The target was a Nudix hydrolase domain-containing protein from Alphaproteobacteria.

Target sequence: MPVPQFGEPGLEGPYPDRPAAFAVIAHEGLIAVVEVDRRDRGLVVDLPGGGIDPGETAVEAAARECGEEAGLVVRVAARPFARADHFYLHNDDVVRNTRGQFFAATMTGEDPALKIEPDHHLRWIAPDEAVRRLDRDSHAWAVAVWLRLREREGTASSAP

Starting binder, the initial reference: MDKFNLEFLRIILENRDDPERALELMDELFEKFGISKKIGEYFKANLRAIVERGRKGIRKFREE

Backbone model:
Amino acid sequence: MPVPQFGEPGLEGPYPDRPAAFAVIAHEGLIAVVEVDRRDRGLVVDLPGGGIDPGETAVEAAARECGEEAGLVVRVAARPFARADHFYLHNDDVVRNTRGQFFAATMTGEDPALKIEPDHHLRWIAPDEAVRRLDRDSHAWAVAVWLRLREREGTASSAP
Amino acid sequence: MDKFNLEFLRIILENRDDPERALELMDELFEKFGISKKIGEYFKANLRAIVERGRKGIRKFREE
């Protein structure tokens, strides 16, 4: 699996690694994104996801972050469909190389009590809109890859 | 599938300063792999968004 490197590193590295997991959550022809109020950038649009905690699998992290950021209960695929590394300036002004794993997921419910990130706002948007609006180029690329996989599995033009 | 992703990423990397050339090469790639016009537009939209934001896309890639 090729793992592309996105983002601008700034000064000569190395930069701290940040293992992370993100989800593409499909529901009724839309996908979930989170709009995040960023002090230094205004409104930023990302896939739900974040850092993998100690002792946590990437699948567990993806599911947890969907709850914390969006209040969603999800079933996450056992294996990532894509990986990408992304140099990203975080709110603490530290550039990290986010080592992203991207998972297909389905929404199984909503639980607002899971949501602990008040500056993250769930939006359901069309996939083509997501490719244009996602602020991380690695996230937009992952959605395009995910769409290709779904078309090959889908039967929108099946013959009888 | 990994081969399509590899070739797509190579086109972006090798044509960082010529996005119109990258778009032409993507059409050839899509034909080679039998990519539907609809799916091809998602990959092109990804490149257009990178250019619109003033970024150069991927910087490199590794095998995993």
């Amino acid at each position: 699996m090729p793992v592309p490197q996105f983002g601008e590193p700034g000064l000569e590295g190395p930069y701290p690694d940040r293992p992370a997991a993100f989800a593409v959550i499909a529901h009724e022809g839309l996908i979930a994104v989170v709009e995040v109020d960023r002090r230094d950038r205004g409104l930023v649009v990302d896939l739900p996801g974040g850092g993998i905690d100690p002792g946590e699998t990437a699948v567990e992290a993806a599911a947890r972050e969907c709850g914390e950021e969006a209040g969603l209960v999800v079933r996450v695929a056992a294996r990532p469909f894509a990986r990408a590394d992304h140099f990203y300036l975080h709110n603490d002004d530290v550039v990290r190389n986010t080592r992203g794993q991207f998972f297909a997921a389905t929404m199984t419910g909503e639980d607002p009590a899971l949501k602990i990130e008040p500056d993250h706002h769930l939006r359901w948007i069309a996939p083509d809109e997501a490719v244009r609006r996602l602020d991380r180029d690695s996230h937009a690329w992952a959605v395009a890859v995910w769409l290709r996989l779904r078309e090959r599995e889908g039967t929108a033009s099946s013959a009888p | 599938m990994d081969k399509f992703n590899l070739e797509f990423l190579r086109i972006i990397l090798e044509n960082r300063d010529d996005p119109e050339r990258a778009l032409e090469l993507m059409d050839e790639l899509f034909e080679k792999f039998g990519i539907s016009k609809k799916i091809g537009e998602y990959f092109k939209a990804n490149l257009r968004a990178i250019v619109e934001r003033g970024r150069k896309g991927i910087r490199k890639f590794r095998e995993e």

All structures and binding outcomes were predictions drawn from modelled interfaces, not measurements.

## Step 1: Ser36 and the C-terminal segment

Placed in the reference, S36D, F61Y, R62P and E63R appeared highly unfavorable to predicted binding. The variant could not be docked reliably. Binder Arg62 had paired its strand backbone with target Val3 and formed a salt bridge with target Asp85. Proline lacks both an amide hydrogen and a charge, although its effect was not isolated.

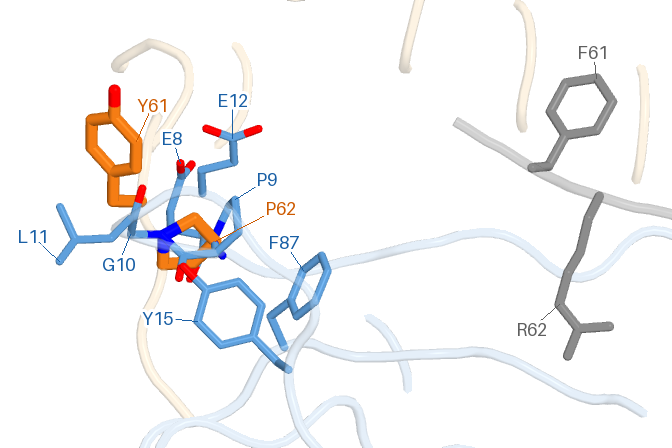
R62P and F61Y overlaid on the reference pose, with old side chains gray, new ones orange and target residues, including Glu8, Glu12 and Phe87, blue. These views use one predicted model apiece and draw its polar contacts as dashes; the discussion ignores those that don't recur across predictions.

## Step 2: Loops and helix 3

With M1Q, S36E, K38Y and R55Y in the sequence, expected affinity was much lower, and no dependable complex emerged. Tyrosine removed the charge that had paired binder Arg55 with target Asp137, while binder Glu36 introduced an acid near target Glu151. Either could have contributed.

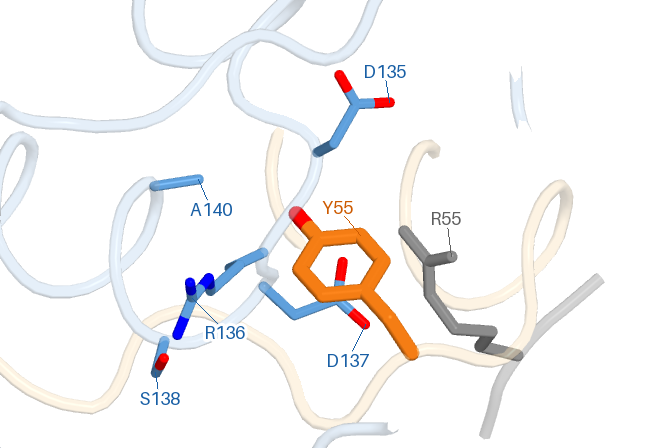
R55Y overlaid on the reference pose, with target Asp135 and Asp137.

## Step 3: Arg62 in the strand

Modelled binding by the R62L variant fell far behind that of the reference, and its placement was uncertain. Leucine could in principle preserve backbone pairing with target Val3, but not the salt bridge to target Asp85, suggesting that the arginine side chain itself mattered.

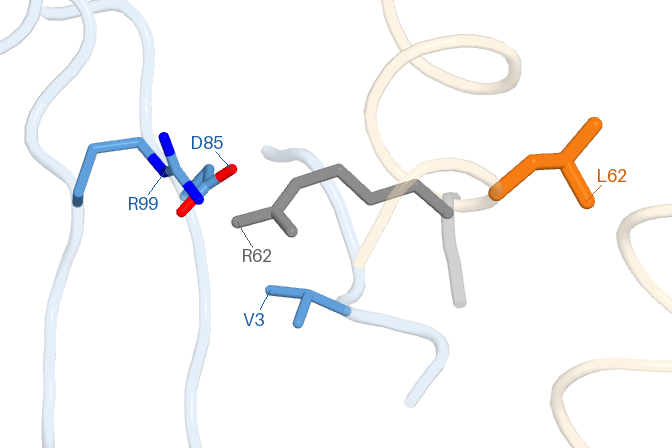
R62L with target Val3, Asp85 and Arg99.

## Step 4: Polar and nonpolar exchanges

S36N, R53L, I58T and F61D together were predicted to be a major setback, leaving no credible binding geometry. Binder Ile58 and Phe61 had both rested against target Pro4, a nonpolar surface probably ill suited to threonine and aspartate. The simultaneous loss of binder Arg53, a charge partner of target Asp137, offered another explanation.

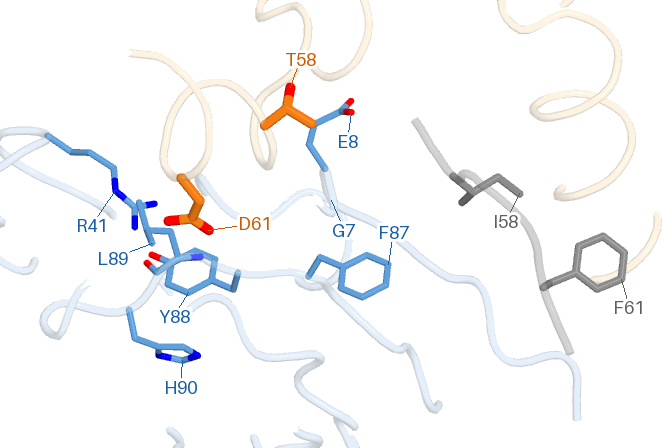
F61D and I58T overlaid on the reference pose, with target residues including Gly7, Glu8 and Phe87.

## Step 5: Ser36 before helix 3

On its own, S36A seemed strongly detrimental to computed binding, and the binder's position became unclear. Binder Ser36 had hydrogen-bonded to target Glu151 from a loop. Because alanine lacks only the hydroxyl, that small polar group was probably important.

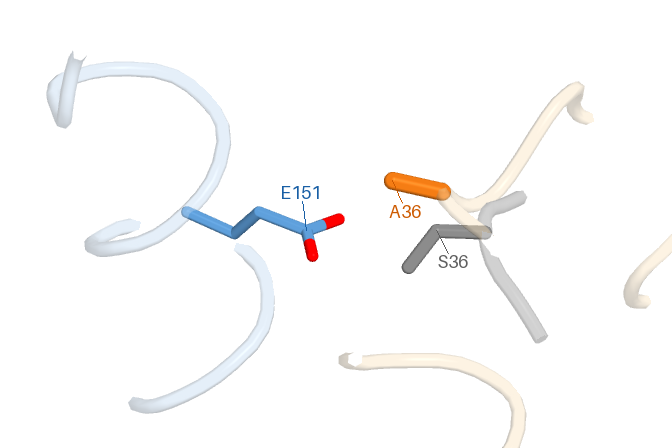
S36A overlaid on the reference pose, with target Glu151.

## Step 6: Asp2 near the N-terminus

Once D2I was introduced, predicted affinity dropped sharply. Binder Asp2 had hydrogen-bonded to the backbone of target Met1 and lain against target Pro2. An isoleucine side chain cannot form hydrogen bonds, which may explain why no well-defined complex resulted.

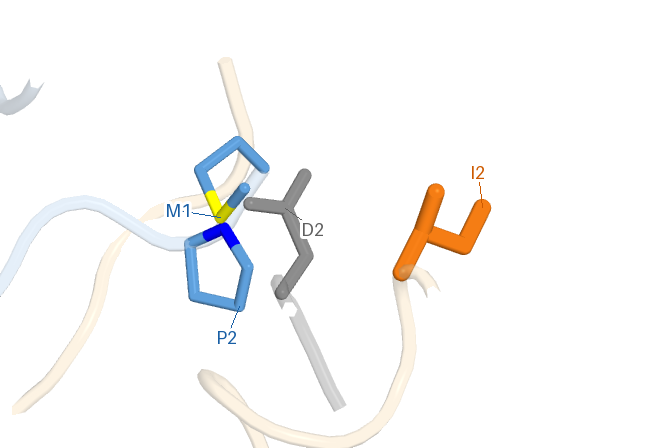
D2I with target Met1 and Pro2.

## Step 7: Phe43 in helix 3

The F43M variant trailed the reference by a wide margin in modelled binding and could not be placed with confidence. Binder Phe43 had sat against Ala144, Val145 and Arg148 on a target helix. Flexible methionine presumably filled this site less well than a broad, rigid ring.

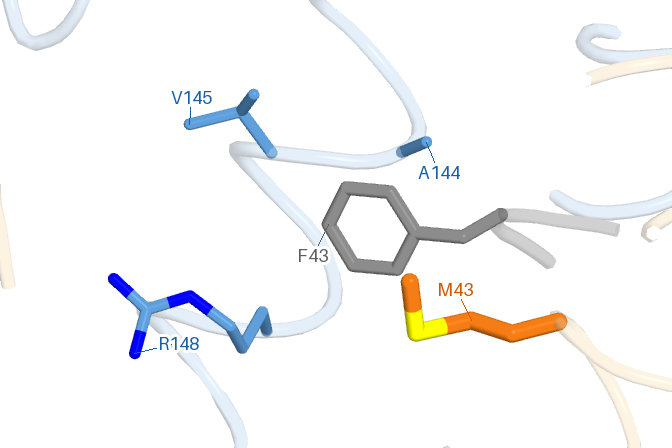
F43M with target Ala144, Val145 and Arg148.

## Step 8: Arg62 revisited

R62M was likely a large setback for predicted binding, again without a reliable pose. Methionine is long and flexible like arginine, but neutral like leucine. Attraction to target Asp85 therefore seemed more important than reach, despite the like charge of target Arg99 nearby.

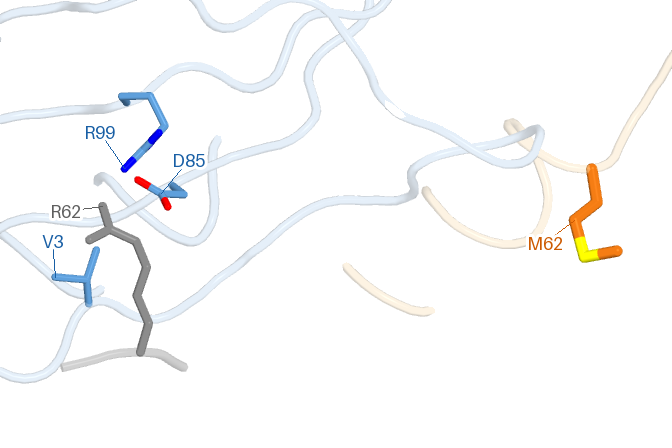
R62M overlaid on the reference pose, with target Val3, Asp85 and Arg99.

## Step 9: Ser36 and helix 3

Adding S36K, Y42I, I50N and R53G appeared very unfavorable to computed binding and left the interface unresolved. Binder Tyr42 had leaned on target Asp128 and Leu147, and binder Ile50 and Arg53 had both met target Asp137. Smaller side chains may have stripped this helix face of contacts, though no single cause could be assigned.

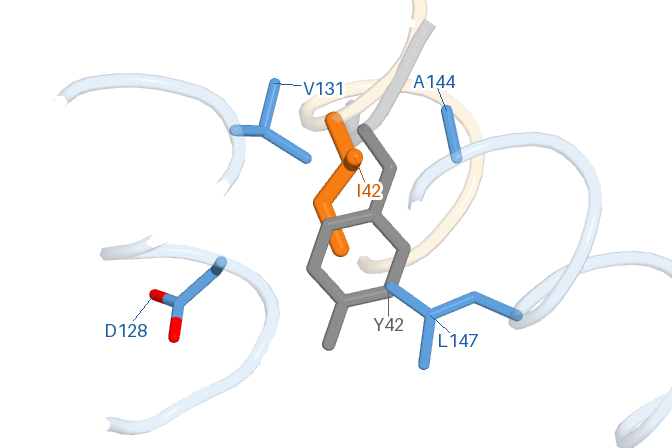
Y42I with target Asp128, Val131, Ala144 and Leu147.

## Step 10: From helix 3 to the tail

With I50V, R55F, R59D and E63F present, expected affinity was lower. Binder Val50 still touched target Asp137, but Phe55 gave up the salt bridge there and lay against target Gly7 and Glu8. Binder Asp59 lost arginine's links to target Gln5, Glu8 and Pro9, possibly through repulsion from Glu8. New packing between binder Phe63 and target Pro2 apparently did not compensate.

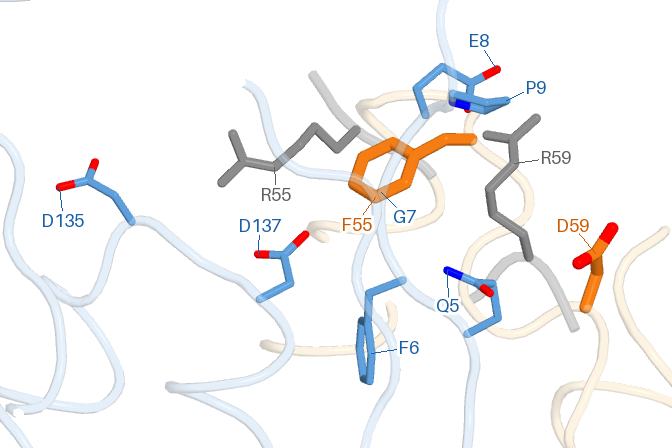
R59D and R55F with target Gln5 through Pro9, Asp135 and Asp137.

## Step 11: Polar replacements

Binding by the variant carrying F43Q, I50N, R55H and E64Q was predicted to lag far behind the reference, with no trustworthy arrangement of the chains. The binder lost its Phe43 ring along with Arg55 and Glu64, the charge partners of target Asp137 and Arg83, respectively. Step 7 suggested that losing the ring alone might have sufficed.

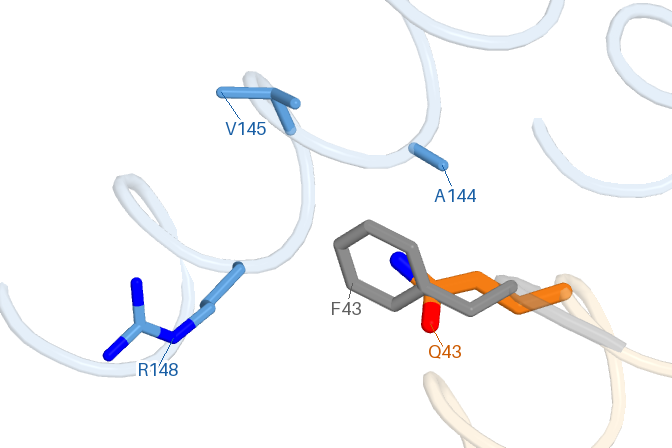
F43Q overlaid on the reference pose, with target Ala144, Val145 and Arg148.

## Step 12: Leu6 in helix 1

L6W was computed to be a severe setback, and docking was inconclusive. Binder Leu6 had nestled against target Pro2. Tryptophan is also hydrophobic, so its bulk was the more plausible problem.

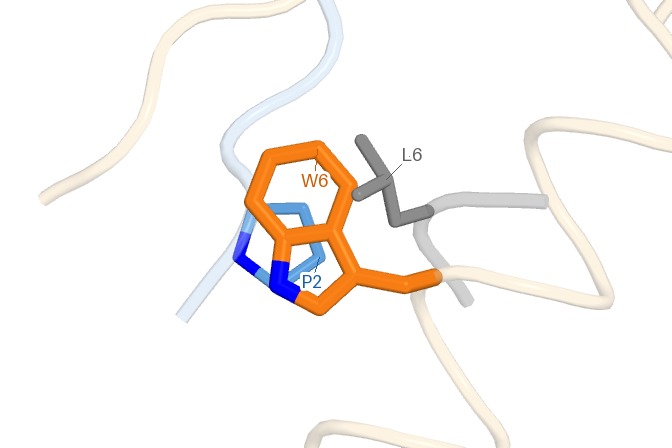
L6W with target Pro2.

## Step 13: Arg59 in the strand

Placed in the reference, R59K seemed highly favorable to predicted binding. Lysine kept the backbone pairing with target Gln5, switched its salt bridge from target Glu8 to Glu12, and lay against target Gly7 and Phe87 instead of Pro9. Its slimmer tip may have fitted this site better. Elsewhere, binder Asp2 left target Met1 for salt bridges with target Arg148 and Arg152. This variant became the reference.

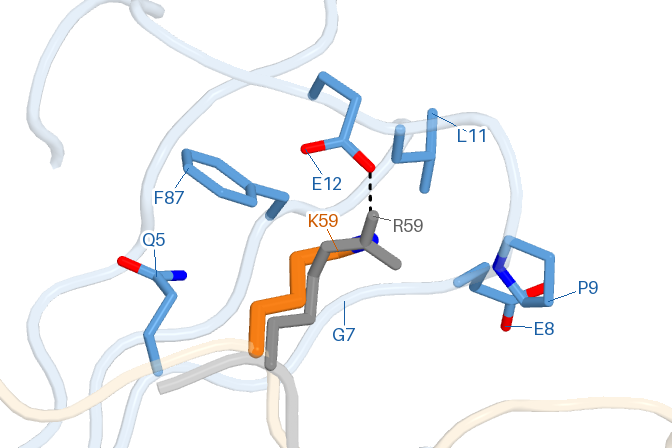
R59K with target residues including Gln5, Glu8, Glu12 and Phe87.

## Step 14: Arg53 in helix 3

Once R53D was in the sequence, modelled affinity was far lower and the binding mode indeterminate. Binder Arg53 had donated hydrogen bonds to the backbone of target Arg132 and Leu134. Aspartate could not do the same and was probably repelled by nearby target Asp135 and Asp137.

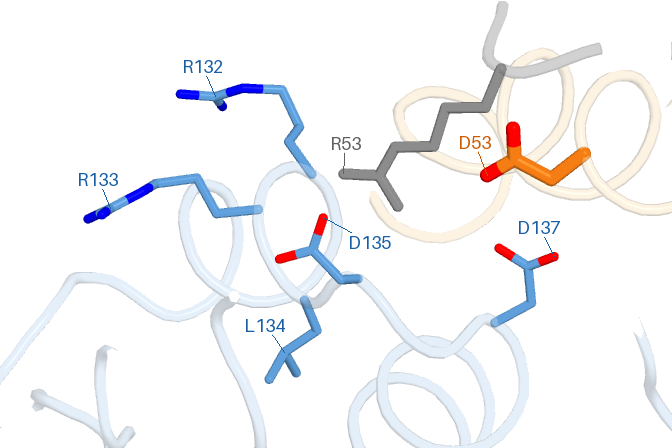
R53D overlaid on the reference pose, with target Arg132 through Asp135 and Asp137.

## Step 15: The hydrophobic cluster and Glu63

The variant with I35Q, I39Y, F43E and E63W fell well short of the reference in predicted binding, a large loss accompanied by a shifted pose. Binder Ile35, Ile39 and Phe43 had clustered around target Arg148. Afterwards, Gln35 touched target Glu151, while Tyr39 and Glu43 made no lasting contact. Disruption of this nonpolar cluster probably outweighed the packing of binder Trp63 against target Met1 and Pro2.

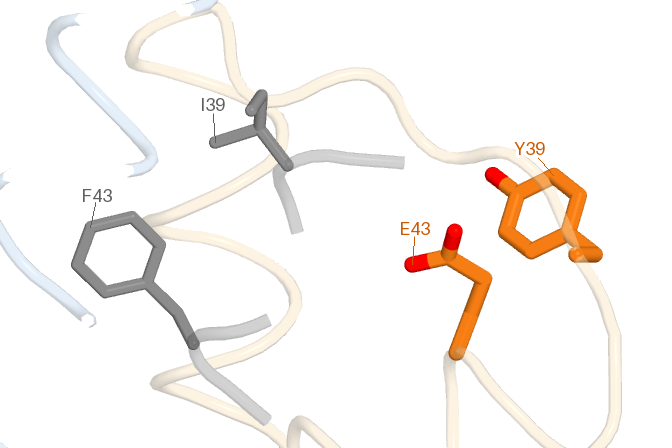
I39Y and F43E, with the reference binder overlaid on the new pose.

## Step 16: Helices 1 and 3

N5D, N46L, L47Y and I50M together were a predicted improvement. Binder Asp5 kept asparagine's contact with target Val145, engaged target Trp141 and added a salt bridge to target Arg148. Binder Leu46 extended its position's packing from target Trp141 to Ala140, while Met50 stayed against target Asp137 and Tyr47 remained out of steady contact. Binder Met1 also gained backbone pairing with target Phe81.

The added charge pair and nonpolar packing were plausible contributors, but neither was isolated. All four substitutions were carried into the new reference.

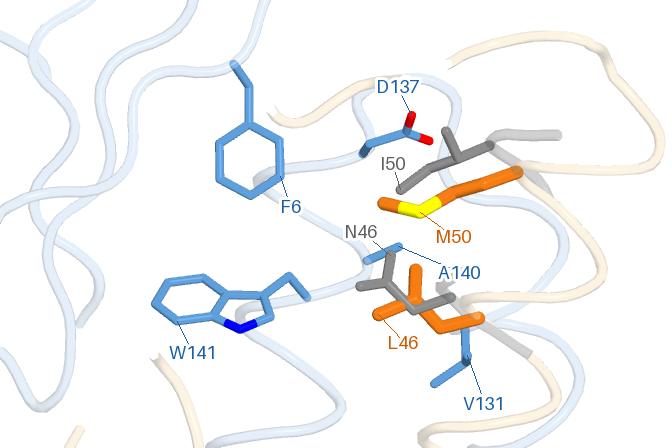
N46L and I50M with target residues including Asp137, Ala140 and Trp141.

## Step 17: The strand and its flanks

In the updated reference, G57K, K60Y, R62V and E64W appeared unfavorable to computed binding. Binder Lys57 retained backbone pairing with target Gly7, but Tyr60 and Val62 only grazed the target strand, and Trp64 came away from target Val3. Losing the pairing at positions 60 and 62, together with the salt bridge to target Asp85, probably accounted for the decline.

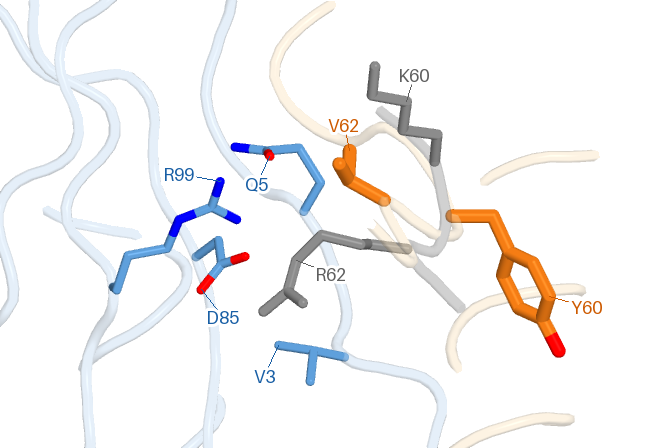
R62V and K60Y with target Val3, Gln5, Asp85 and Arg99.

## Step 18: Helix 3 and the following loops

With A45V, R53K, I58K and E63Y in place, expected affinity was lower and the binder shifted. Binder Val45 gained packing against target Val131 and Arg132, and Lys53 preserved the salt bridge to target Asp137. Binder Lys58, however, lost isoleucine's hold on target Pro4 and Phe6, and Tyr63 found no stable partner. Placing a charge on that nonpolar patch was a plausible cause, though it was not tested alone.

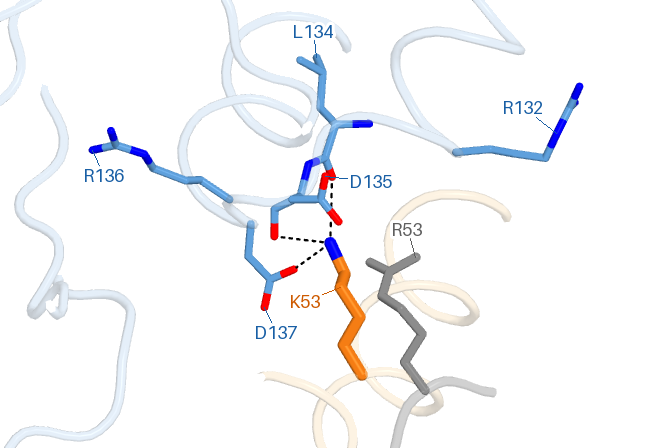
R53K with target Arg132 and Leu134 through Asp137.

## The resulting design and the target's preferences

The best design came from step 16 and combined N5D, N46L, L47Y, I50M and R59K. It had a confidently modelled interface and was predicted to bind far better than the starting binder.

Final sequence: MDKFDLEFLRIILENRDDPERALELMDELFEKFGISKKIGEYFKALYRAMVERGRKGIKKFREE

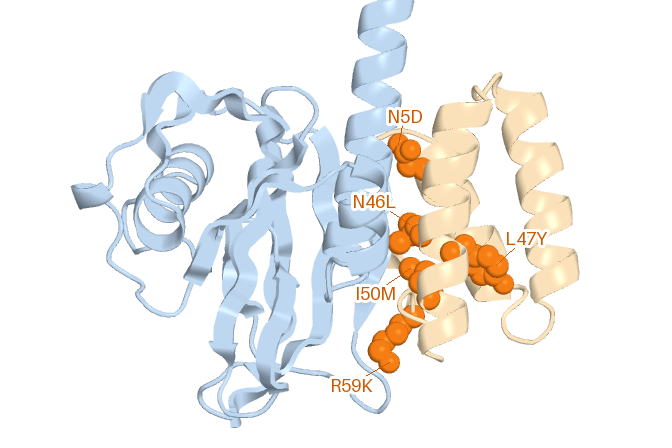
The final complex, with the target pale blue, the binder pale orange and the substituted side chains as orange spheres.

The predictions favored a binder that engaged both the target's N-terminal strand and its C-terminal helix. Along the strand, they favored backbone pairing supported by positive side chains, with binder Lys59 reaching target Glu12 and binder Arg62 reaching target Asp85. Hydrophobic binder residues at 6, 9, 58 and 61 covered target Pro2, Pro4 and Phe6.

Against the helix, the preferred binder offered nonpolar Ile35, Ile39 and Leu46, aromatic Tyr42 and Phe43, and a Ser36 hydroxyl for target Glu151. Acids at binder positions 2 and 5 complemented target Arg148 and Arg152, while bases at 53 and 55 complemented target Asp137.

Single substitutions argued against neutral residues at 62, an acid at 53, isoleucine at 2, tryptophan at 6, and removal of the Ser36 hydroxyl or Phe43 ring. Combined substitutions suggested, less firmly, avoiding polar residues at 58, an acid at 59 and loss of the positive charge at 55.